User: A tryptophan on one of the target's helices sits amid the site where this nanobody is modelled. The target is a UspA domain-containing protein from Nitrososphaerota.

Target sequence: MMFSKMLTRILVPYDGSKYSVKALTKAMELSHNLDSEIFLFTVVYVDYISPPGMLGFTRTKSEKEVIKKWTESVKADAEKMLKLAVKRCEEKGISASYNITQGNIANEILSFAKRKRISLIVIGSHGLHGIGKLKTLGSVSRRVSEQAKCPVLLVR

Starting nanobody: QVQLVETGGGLVQPGGSLRLSCTASGFTFGSKADYWVRQAPGKGLEWLSEIRTKGGSTSYADSVKGRFTISRDNAKNTLYLQMNSLQPDDTAVYFCAKMYIGEDFGGTLHLYWGQGTQVTVSS

Predicted complex (target, then binder):
């Protein structure tokens, strides 16, 4: 059936939170009947804000080393997490891959979706710090749902 | 809102000791690592010490190794720097910094800073 190819490229931003796990589960349900490829996507970011009164100074070697050390640590953790998620997709016969980028989280998701011509973004309502009682979207999910050029499925 | 407040700075004579404290509030999760950093007049930042939350391992810059000791009291959510054998070139503003997991979706960490406390070593 040729119609099964219409939603071929599904992006799942993934951080291992209960919300992103629910999003992946939903994407896998959709992919099961559509022969879709799942793109798992994690943005790593070490937000360094200079101490008060230090704006404009060039970072020292030791500052750069701290940022580099933590960036590599976050990447390693993300890769381990993503490999397990890809394995779960593969165990269910679903084609999947993972990507790790650095930068502003929403911007990187939106940029990746455009570059890879993503057909559907499936994203959880919150990230790692979301509280089950909150009735509003997390800031990343809100920006992605507002600015994406493809359909966005928000998973609660 | 998150906040780090340093205390314990002041004037001390060469060879003296001080203990700096950094108290954190407004954070919903524990930090990954904590730091002491200083800035001497007209100089850039010097990263002095790290204590990792898991395992409690510590490290020190060569300039302070053996004289300064970083420690934590998790029950009080307080970071310490014990400074011994202080010399005039230890004069600086001392900052604590804490590396926390970010609140939003993604694999992020944020480095938060205190406002700093002045340490002056002078005879």
């Amino acid at each position: 059936m040729m119609f099964s190819k219409m939603l071929t490229r599904i992006l799942v931003p993934y951080d291992g939170s209960k919300y992103s796990v629910k999003a992946l589960t939903k994407a896998m349900e959709l992919s099961h009947n559509l022969d879709s490829e799942i793109f798992l996507f994690t943005v790593v970011y070490v937000d360094y804000i200079s101490p008060p009164g230090m704006l404009g100074f060039t970072r020292t070697k030791s500052e750069k080393e701290v940022i580099k050390k933590w960036t590599e640590s976050v990447k390693a953790d993300a890769e381990k997490m993503l490999k397990l998620a890809v394995k779960r997709c593969e165990e269910k016969g679903i084609s999947a891959s993972y990507n790790i980028t650095q930068g502003n989280i929403a911007n990187e998701i939106l940029s990746f979706a455009k570059r890879k011509r993503i057909s559907l973004i499936v994203i959880g309502s919150h990230g790692l710090h979301g509280i089950g009682k909150l009735k509003t979207l997390g800031s990343v999910s809100r920006r992605v749902s507002e600015q994406a050029k493809c359909p966005v499925l928000l998973v609660r | 809102q998150v906040q780090l407040v340093e205390t314990g700075g002041g004037l001390v004579q060469p060879g003296g000791s001080l203990r700096l404290s950094c108290t954190a509030s407004g954070f919903t999760f524990g930090s990954k690592a904590d730091y002491w950093v200083r800035q001497a007049p007209g100089k850039g930042l010097e990263w002095l010490s790290e204590i990792r939350t898991k395992g409690g391992s510590t490290s020190y810059a060569d300039s302070v190794k053996g004289r300064f000791t970083i420690s934590r009291d998790n029950a009080k959510n307080t970071l310490y720097l014990q400074m011994n054998s202080l010399q005039p070139d230890d004069t600086a503003v001392y900052f604590c910094a804490k590396m926390y997991i970010g609140e939003d979706f993604g694999g992020t960490l944020h480095l938060y800073w205190g406002q700093g406390t002045q340490v002056t070593v002078s005879s």

How do they meet?

Reply: That tryptophan, Trp70, touches all three binder CDR loops, while CDR3 also pairs its backbone with the target's Val43, Tyr45 and Asp47. Numbering is sequential along each chain, not by an antibody scheme. All structures and binding changes here come from a prediction model, not from measurement.

User: Round 1 mutates Ala33 to Val, Glu103 to Asn and Phe105 to Tyr. Is my colleague right to expect poorer binding?

Reply: Yes, predicted binding is weaker. Originally, Ala33 touches the target's Trp70, Glu103 its His129, and Phe105 a largely nonpolar patch including Pro13, Ile123 and Val140. The variant cannot be placed reliably, and no single mutation can be blamed.

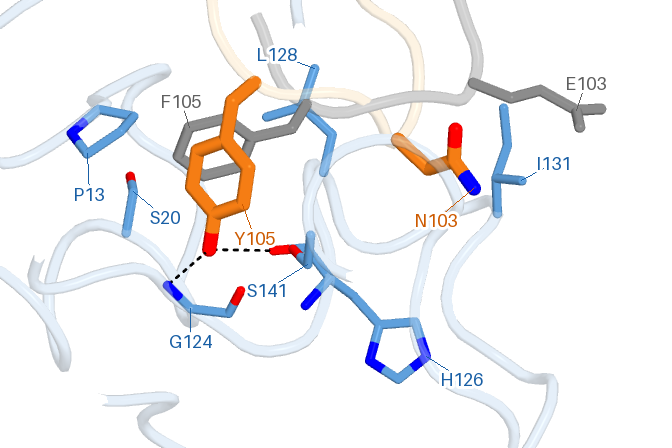
Phe105 to Tyr and Glu103 to Asn, with old side chains gray, new ones orange, and target residues including Pro13, Ser20 and His126 blue. The close-ups each come from a single predicted structure, whose polar contacts are dashed; the discussion ignores those that don't recur across predictions.

User: Is predicted binding gained or reduced with Leu109 to Arg?

Reply: Reduced. This CDR3 leucine rests against the target's Val46, Trp70 and Val74. Arginine yields no dependable structure, plausibly because a charge suits that greasy patch poorly.

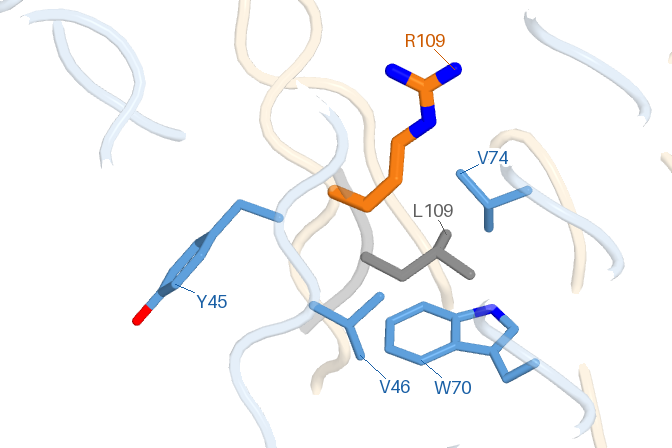
Leu109 to Arg beside the target's Tyr45, Val46, Trp70 and Val74.

User: Which way does affinity move with Ala33 to Thr?

Reply: Downward, in the prediction. Alanine's methyl group in CDR1 meets the target's Trp70. Threonine may be too bulky or polar there, though its own placement is uncertain.

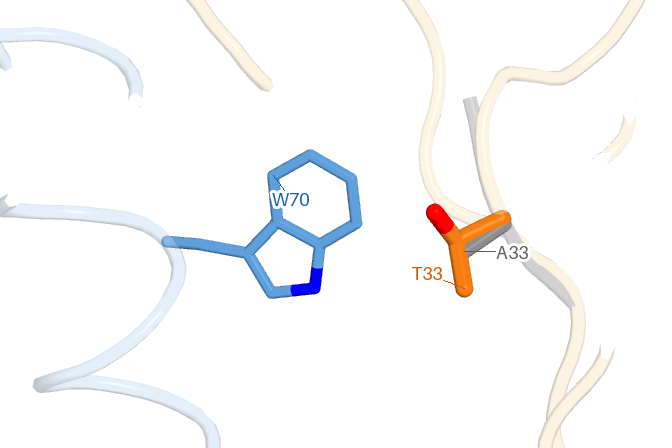
Ala33 to Thr near the target's Trp70, with the variant laid onto the earlier design's pose.

User: Does Asp104 to Lys cost us anything?

Reply: Yes, modelled binding drops. This CDR3 aspartate hydrogen-bonds to the target's Ser139 and touches its Val140. A long, positive side chain may fit badly, but there is no trustworthy pose to check.

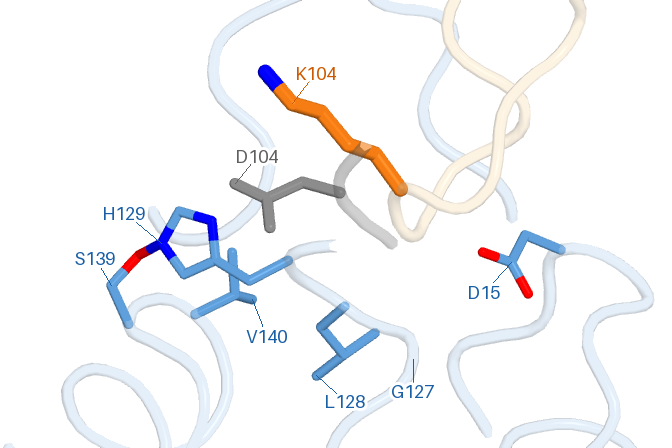
Asp104 to Lys near the target's Asp15, His129, Ser139 and Val140.

User: Would Leu109 to Val make the binder better?

Reply: Probably not; it is predicted to be worse, so the starting design remains the current lead. The model settles on no clear arrangement. Valine is still nonpolar, but perhaps too short to fill the space between the target's Val46, Trp70 and Val74.

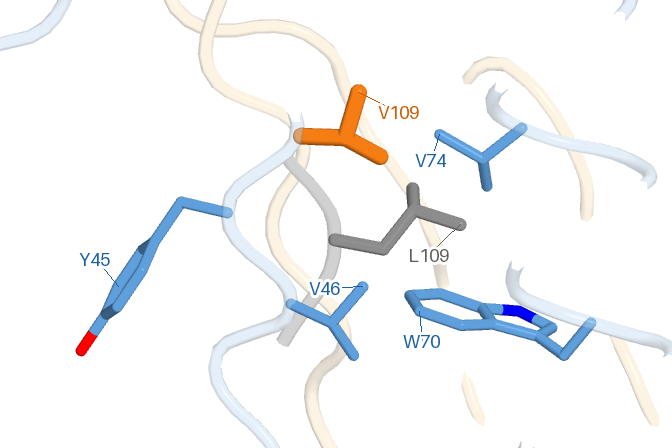
Leu109 to Val beside the target's Val46, Trp70 and Val74.

User: True or false: with Gly107 to Ile, predicted binding falls below the current lead's.

Reply: False; it is predicted to be far stronger, and this becomes the current lead. Glycine offers only backbone hydrogen bonds to the target's Val43 and Tyr45. Isoleucine keeps them and reaches the target's Thr42 and Val74, probably filling a gap between strand and helix. Elsewhere, the binder's Phe27 and Tyr100 gain contact with target Ile131, while its Glu50 loses a salt bridge to target Lys69.

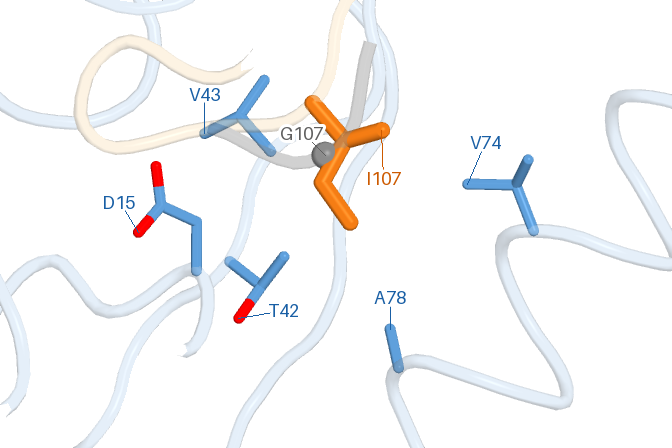
Gly107 to Ile among the target's Thr42, Val43, Val74 and Ala78.

User: Round 7 combines Met99 to Leu, Asp104 to Gly and Phe105 to Gly. My colleague expects weaker binding. Do you agree?

Reply: No, computed binding is comparable, and the lead stays. Leucine touches the target's Trp70 as methionine does. The glycines keep backbone bonds to target Asp15 but give up side-chain contacts, including those with target Ser139 and Ile123. Those side chains may matter less than their contacts suggest.

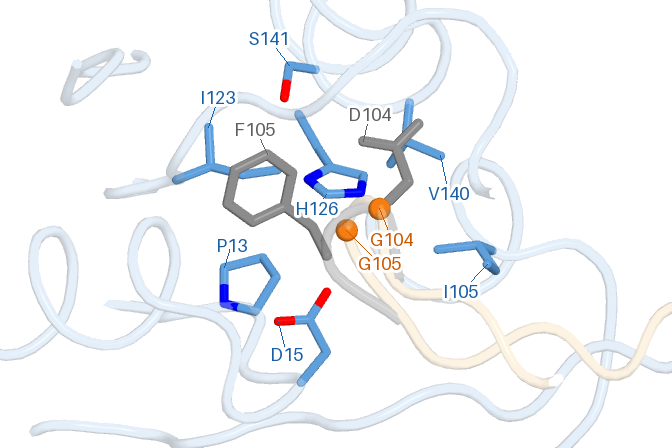
Phe105 to Gly and Asp104 to Gly near the target's Asp15, Ile123 and Val140.

User: Is binding gained or reduced with Asp104 to Gly, Phe105 to Gly and Leu109 to Ile?

Reply: Neither; the prediction is about level, so these are not kept. The glycines again hold the target's Asp15 through their backbone. Ile109 retains leucine's contacts and adds target Val44, suggesting that a branched residue of the same size fits.

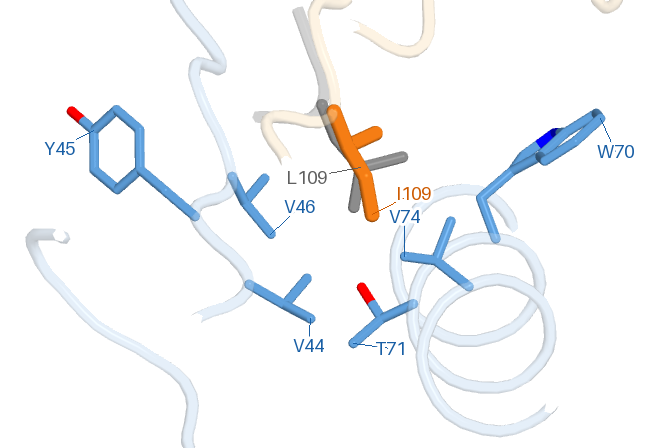
Leu109 to Ile among the target's Val44, Val46, Trp70 and Val74.

User: In which direction does Lys32 to Arg take affinity?

Reply: Sharply downward, the model predicts. This CDR1 lysine lies against the target's Trp70, whereas arginine touches its Val74, hydrogen-bonds to its Ser73 and forms a salt bridge with its Asp77. Meanwhile, binder Ala33 leaves Trp70, and binder Phe27 and Phe29 leave target Ile131. The new polar bonds apparently cannot repay the lost packing.

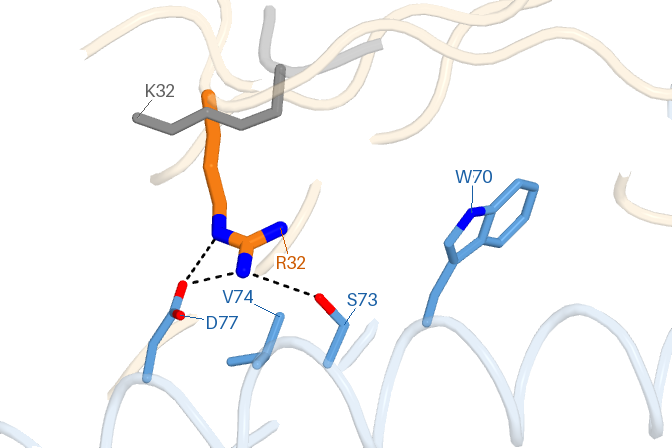
Lys32 to Arg beside the target's Trp70, Ser73, Val74 and Asp77.

User: Is there any cost to Ile101 to Leu?

Reply: Yes, a large loss of predicted binding. This CDR3 isoleucine touches the target's Trp70, while leucine finds no consistent partner. The binder's Lys32 also loses Trp70, and its Phe27 and Phe29 lose target Ile131, so the altered shape may unsettle CDR1 in this design.

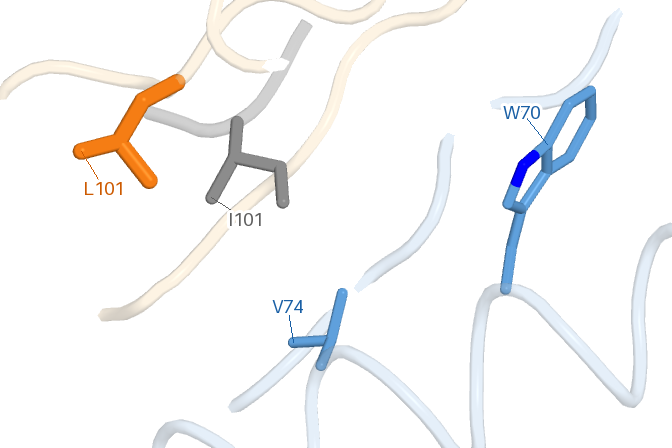
Ile101 to Leu near the target's Trp70 and Val74.

User: Would Ala33 to Ser improve the binder?

Reply: Probably not; it looks far worse in the prediction. Serine does not maintain alanine's contact with the target's Trp70, and binder Lys32 trades that ring for target Asp77. A hydroxyl seems a poor substitute for a small nonpolar surface.

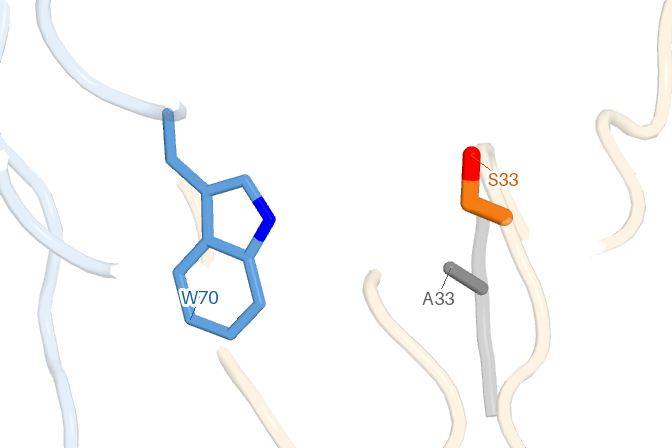
Ala33 to Ser beside the target's Trp70.

User: True or false: His110 to Arg weakens modelled binding.

Reply: False; it is expected to bind about as well, and the lead is unchanged. This CDR3 histidine hydrogen-bonds to the target's Asp47 and touches its Ile131. Arginine makes a salt bridge with Asp47 and adds target Ile49, without evident benefit.

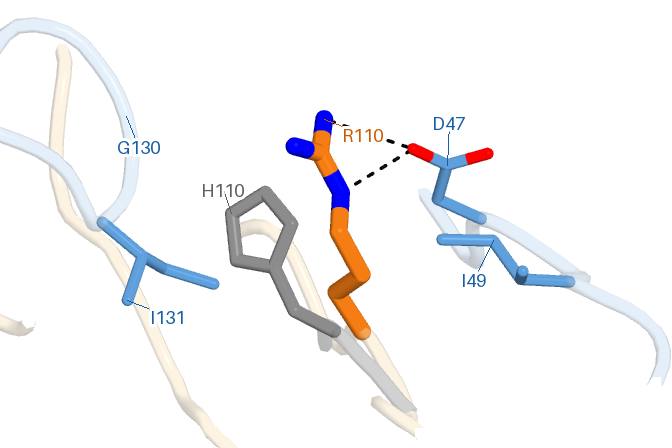
His110 to Arg near the target's Asp47, Ile49 and Ile131.

User: My colleague thinks Ala33 to Leu should bind more poorly than the current lead. Is that so?

Reply: Yes, predicted binding is much weaker. Leucine still touches the target's Trp70, but binder Lys32 loses it, and framework Trp47 loses target Ser62 and Glu63. The extra bulk probably shifts the binder against the helix.

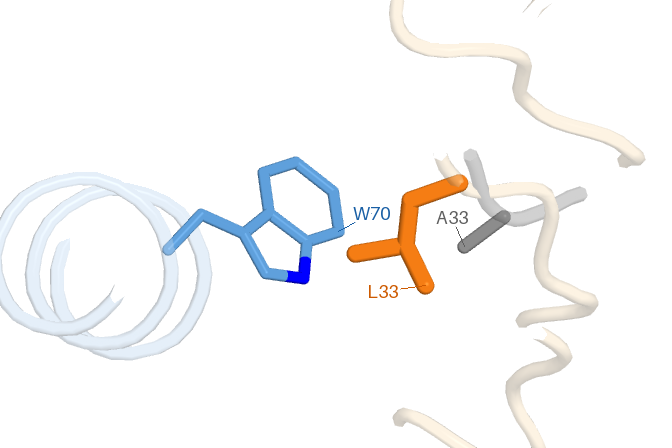
Ala33 to Leu beside the target's Trp70.

User: Round 14 brings Met99 to Leu, Glu103 to Leu and Leu109 to Ile. Is binding gained or reduced?

Reply: Gained, by prediction, and all three enter the current lead. Glu103 sits near the target's similarly negative Asp15. Leucine removes that pairing, touches target Asp15 and Ser17, and makes a backbone hydrogen bond with target His129. Positions 99 and 109 keep their contacts, while binder Ile101 leaves target Trp70. Relief of repulsion is a plausible cause, but no round isolates it.

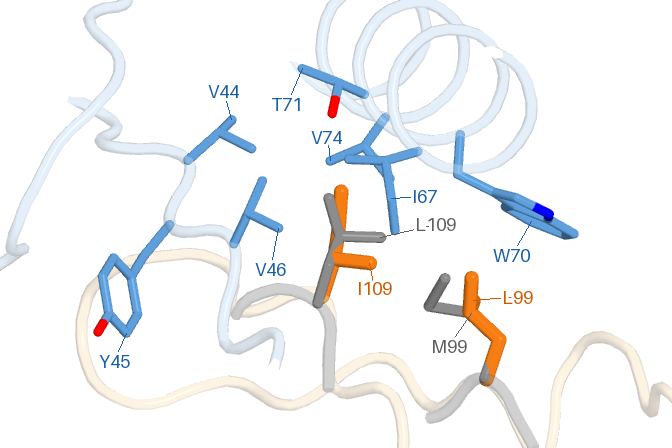
Leu109 to Ile and Met99 to Leu near the target's Val46, Trp70 and Val74.

User: Where does affinity go with Gly102 to Asp, Asp104 to Gly and Phe105 to Gly?

Reply: Computed affinity stays about put, and the lead stands. Gly102 only grazes the target's His129, whereas aspartate bonds to the backbone of its Gly130. The new glycines shed side-chain contacts but keep target Asp15, and binder Leu103 loses its bond to His129. Gains and losses may cancel.

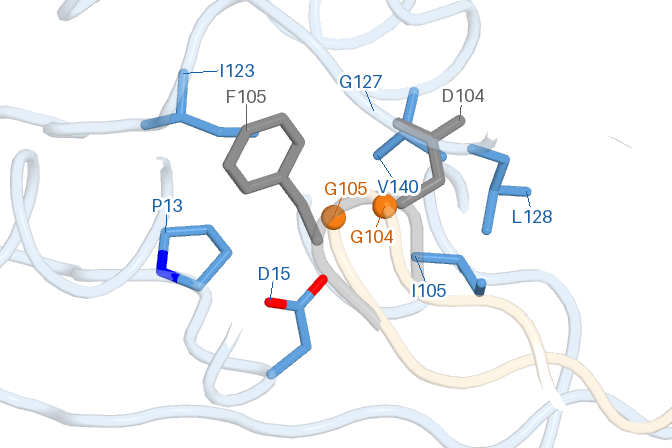
Phe105 to Gly and Asp104 to Gly near the target's Asp15, Ile123 and Gly127.

User: Do Arg52 to Tyr, Ile101 to Leu and His110 to Phe cost anything together?

Reply: No, predicted binding holds, though they are not carried forward. In CDR2, tyrosine replaces a like-charge encounter with the target's Lys69 by a hydrogen bond. Phe110 touches target Asp47 without histidine's hydrogen bond. Leu101 rests on target Val74, which isoleucine only brushes. Its earlier penalty may be absent in this lead or offset by the other mutations.

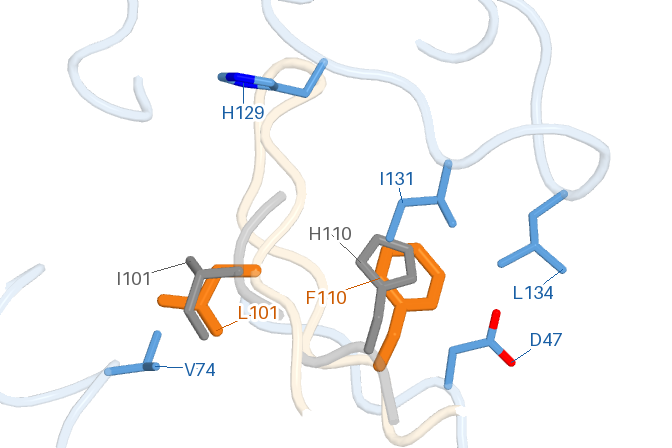
His110 to Phe and Ile101 to Leu near the target's Asp47, Val74 and Ile131.

User: Which design comes out best overall?

Reply: The round 14 design, carrying Met99 to Leu, Glu103 to Leu, Gly107 to Ile and Leu109 to Ile. Its interface is confidently modelled, and its predicted binding is far better than the start's.

Final sequence: QVQLVETGGGLVQPGGSLRLSCTASGFTFGSKADYWVRQAPGKGLEWLSEIRTKGGSTSYADSVKGRFTISRDNAKNTLYLQMNSLQPDDTAVYFCAKLYIGLDFGITIHLYWGQGTQVTVSS

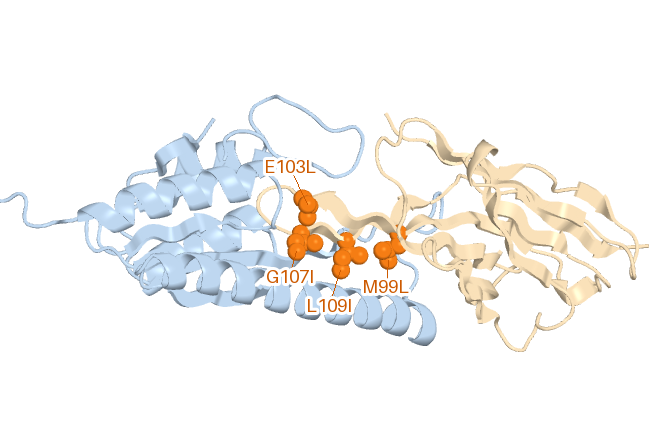
The whole final complex, with the target pale blue, the binder pale orange and side chains that differ from the start as orange spheres.

User: What does this target want from a binder?

Reply: The predictions favor a CDR3 that pairs its backbone with the target's Val43, Tyr45 and Asp47 and packs nonpolar side chains toward the Trp70 helix. Isoleucine at binder position 107 gives the clearest gain. Position 109 suits leucine or isoleucine over valine or arginine, and leucines at 99 and 103 are supported only in combination.

Against the target's Trp70, the predictions favor keeping binder Lys32 over arginine, and Ala33 over anything larger or more polar that was tried. Changing Ile101 is risky. Positions 104 and 105 tolerate glycine in the combinations tried, though lysine at 104 is best avoided. Added salt bridges from positions 32 and 110 bring no predicted gain, so preserving the packing on the target's Trp70 and Ile131 looks like the better priority.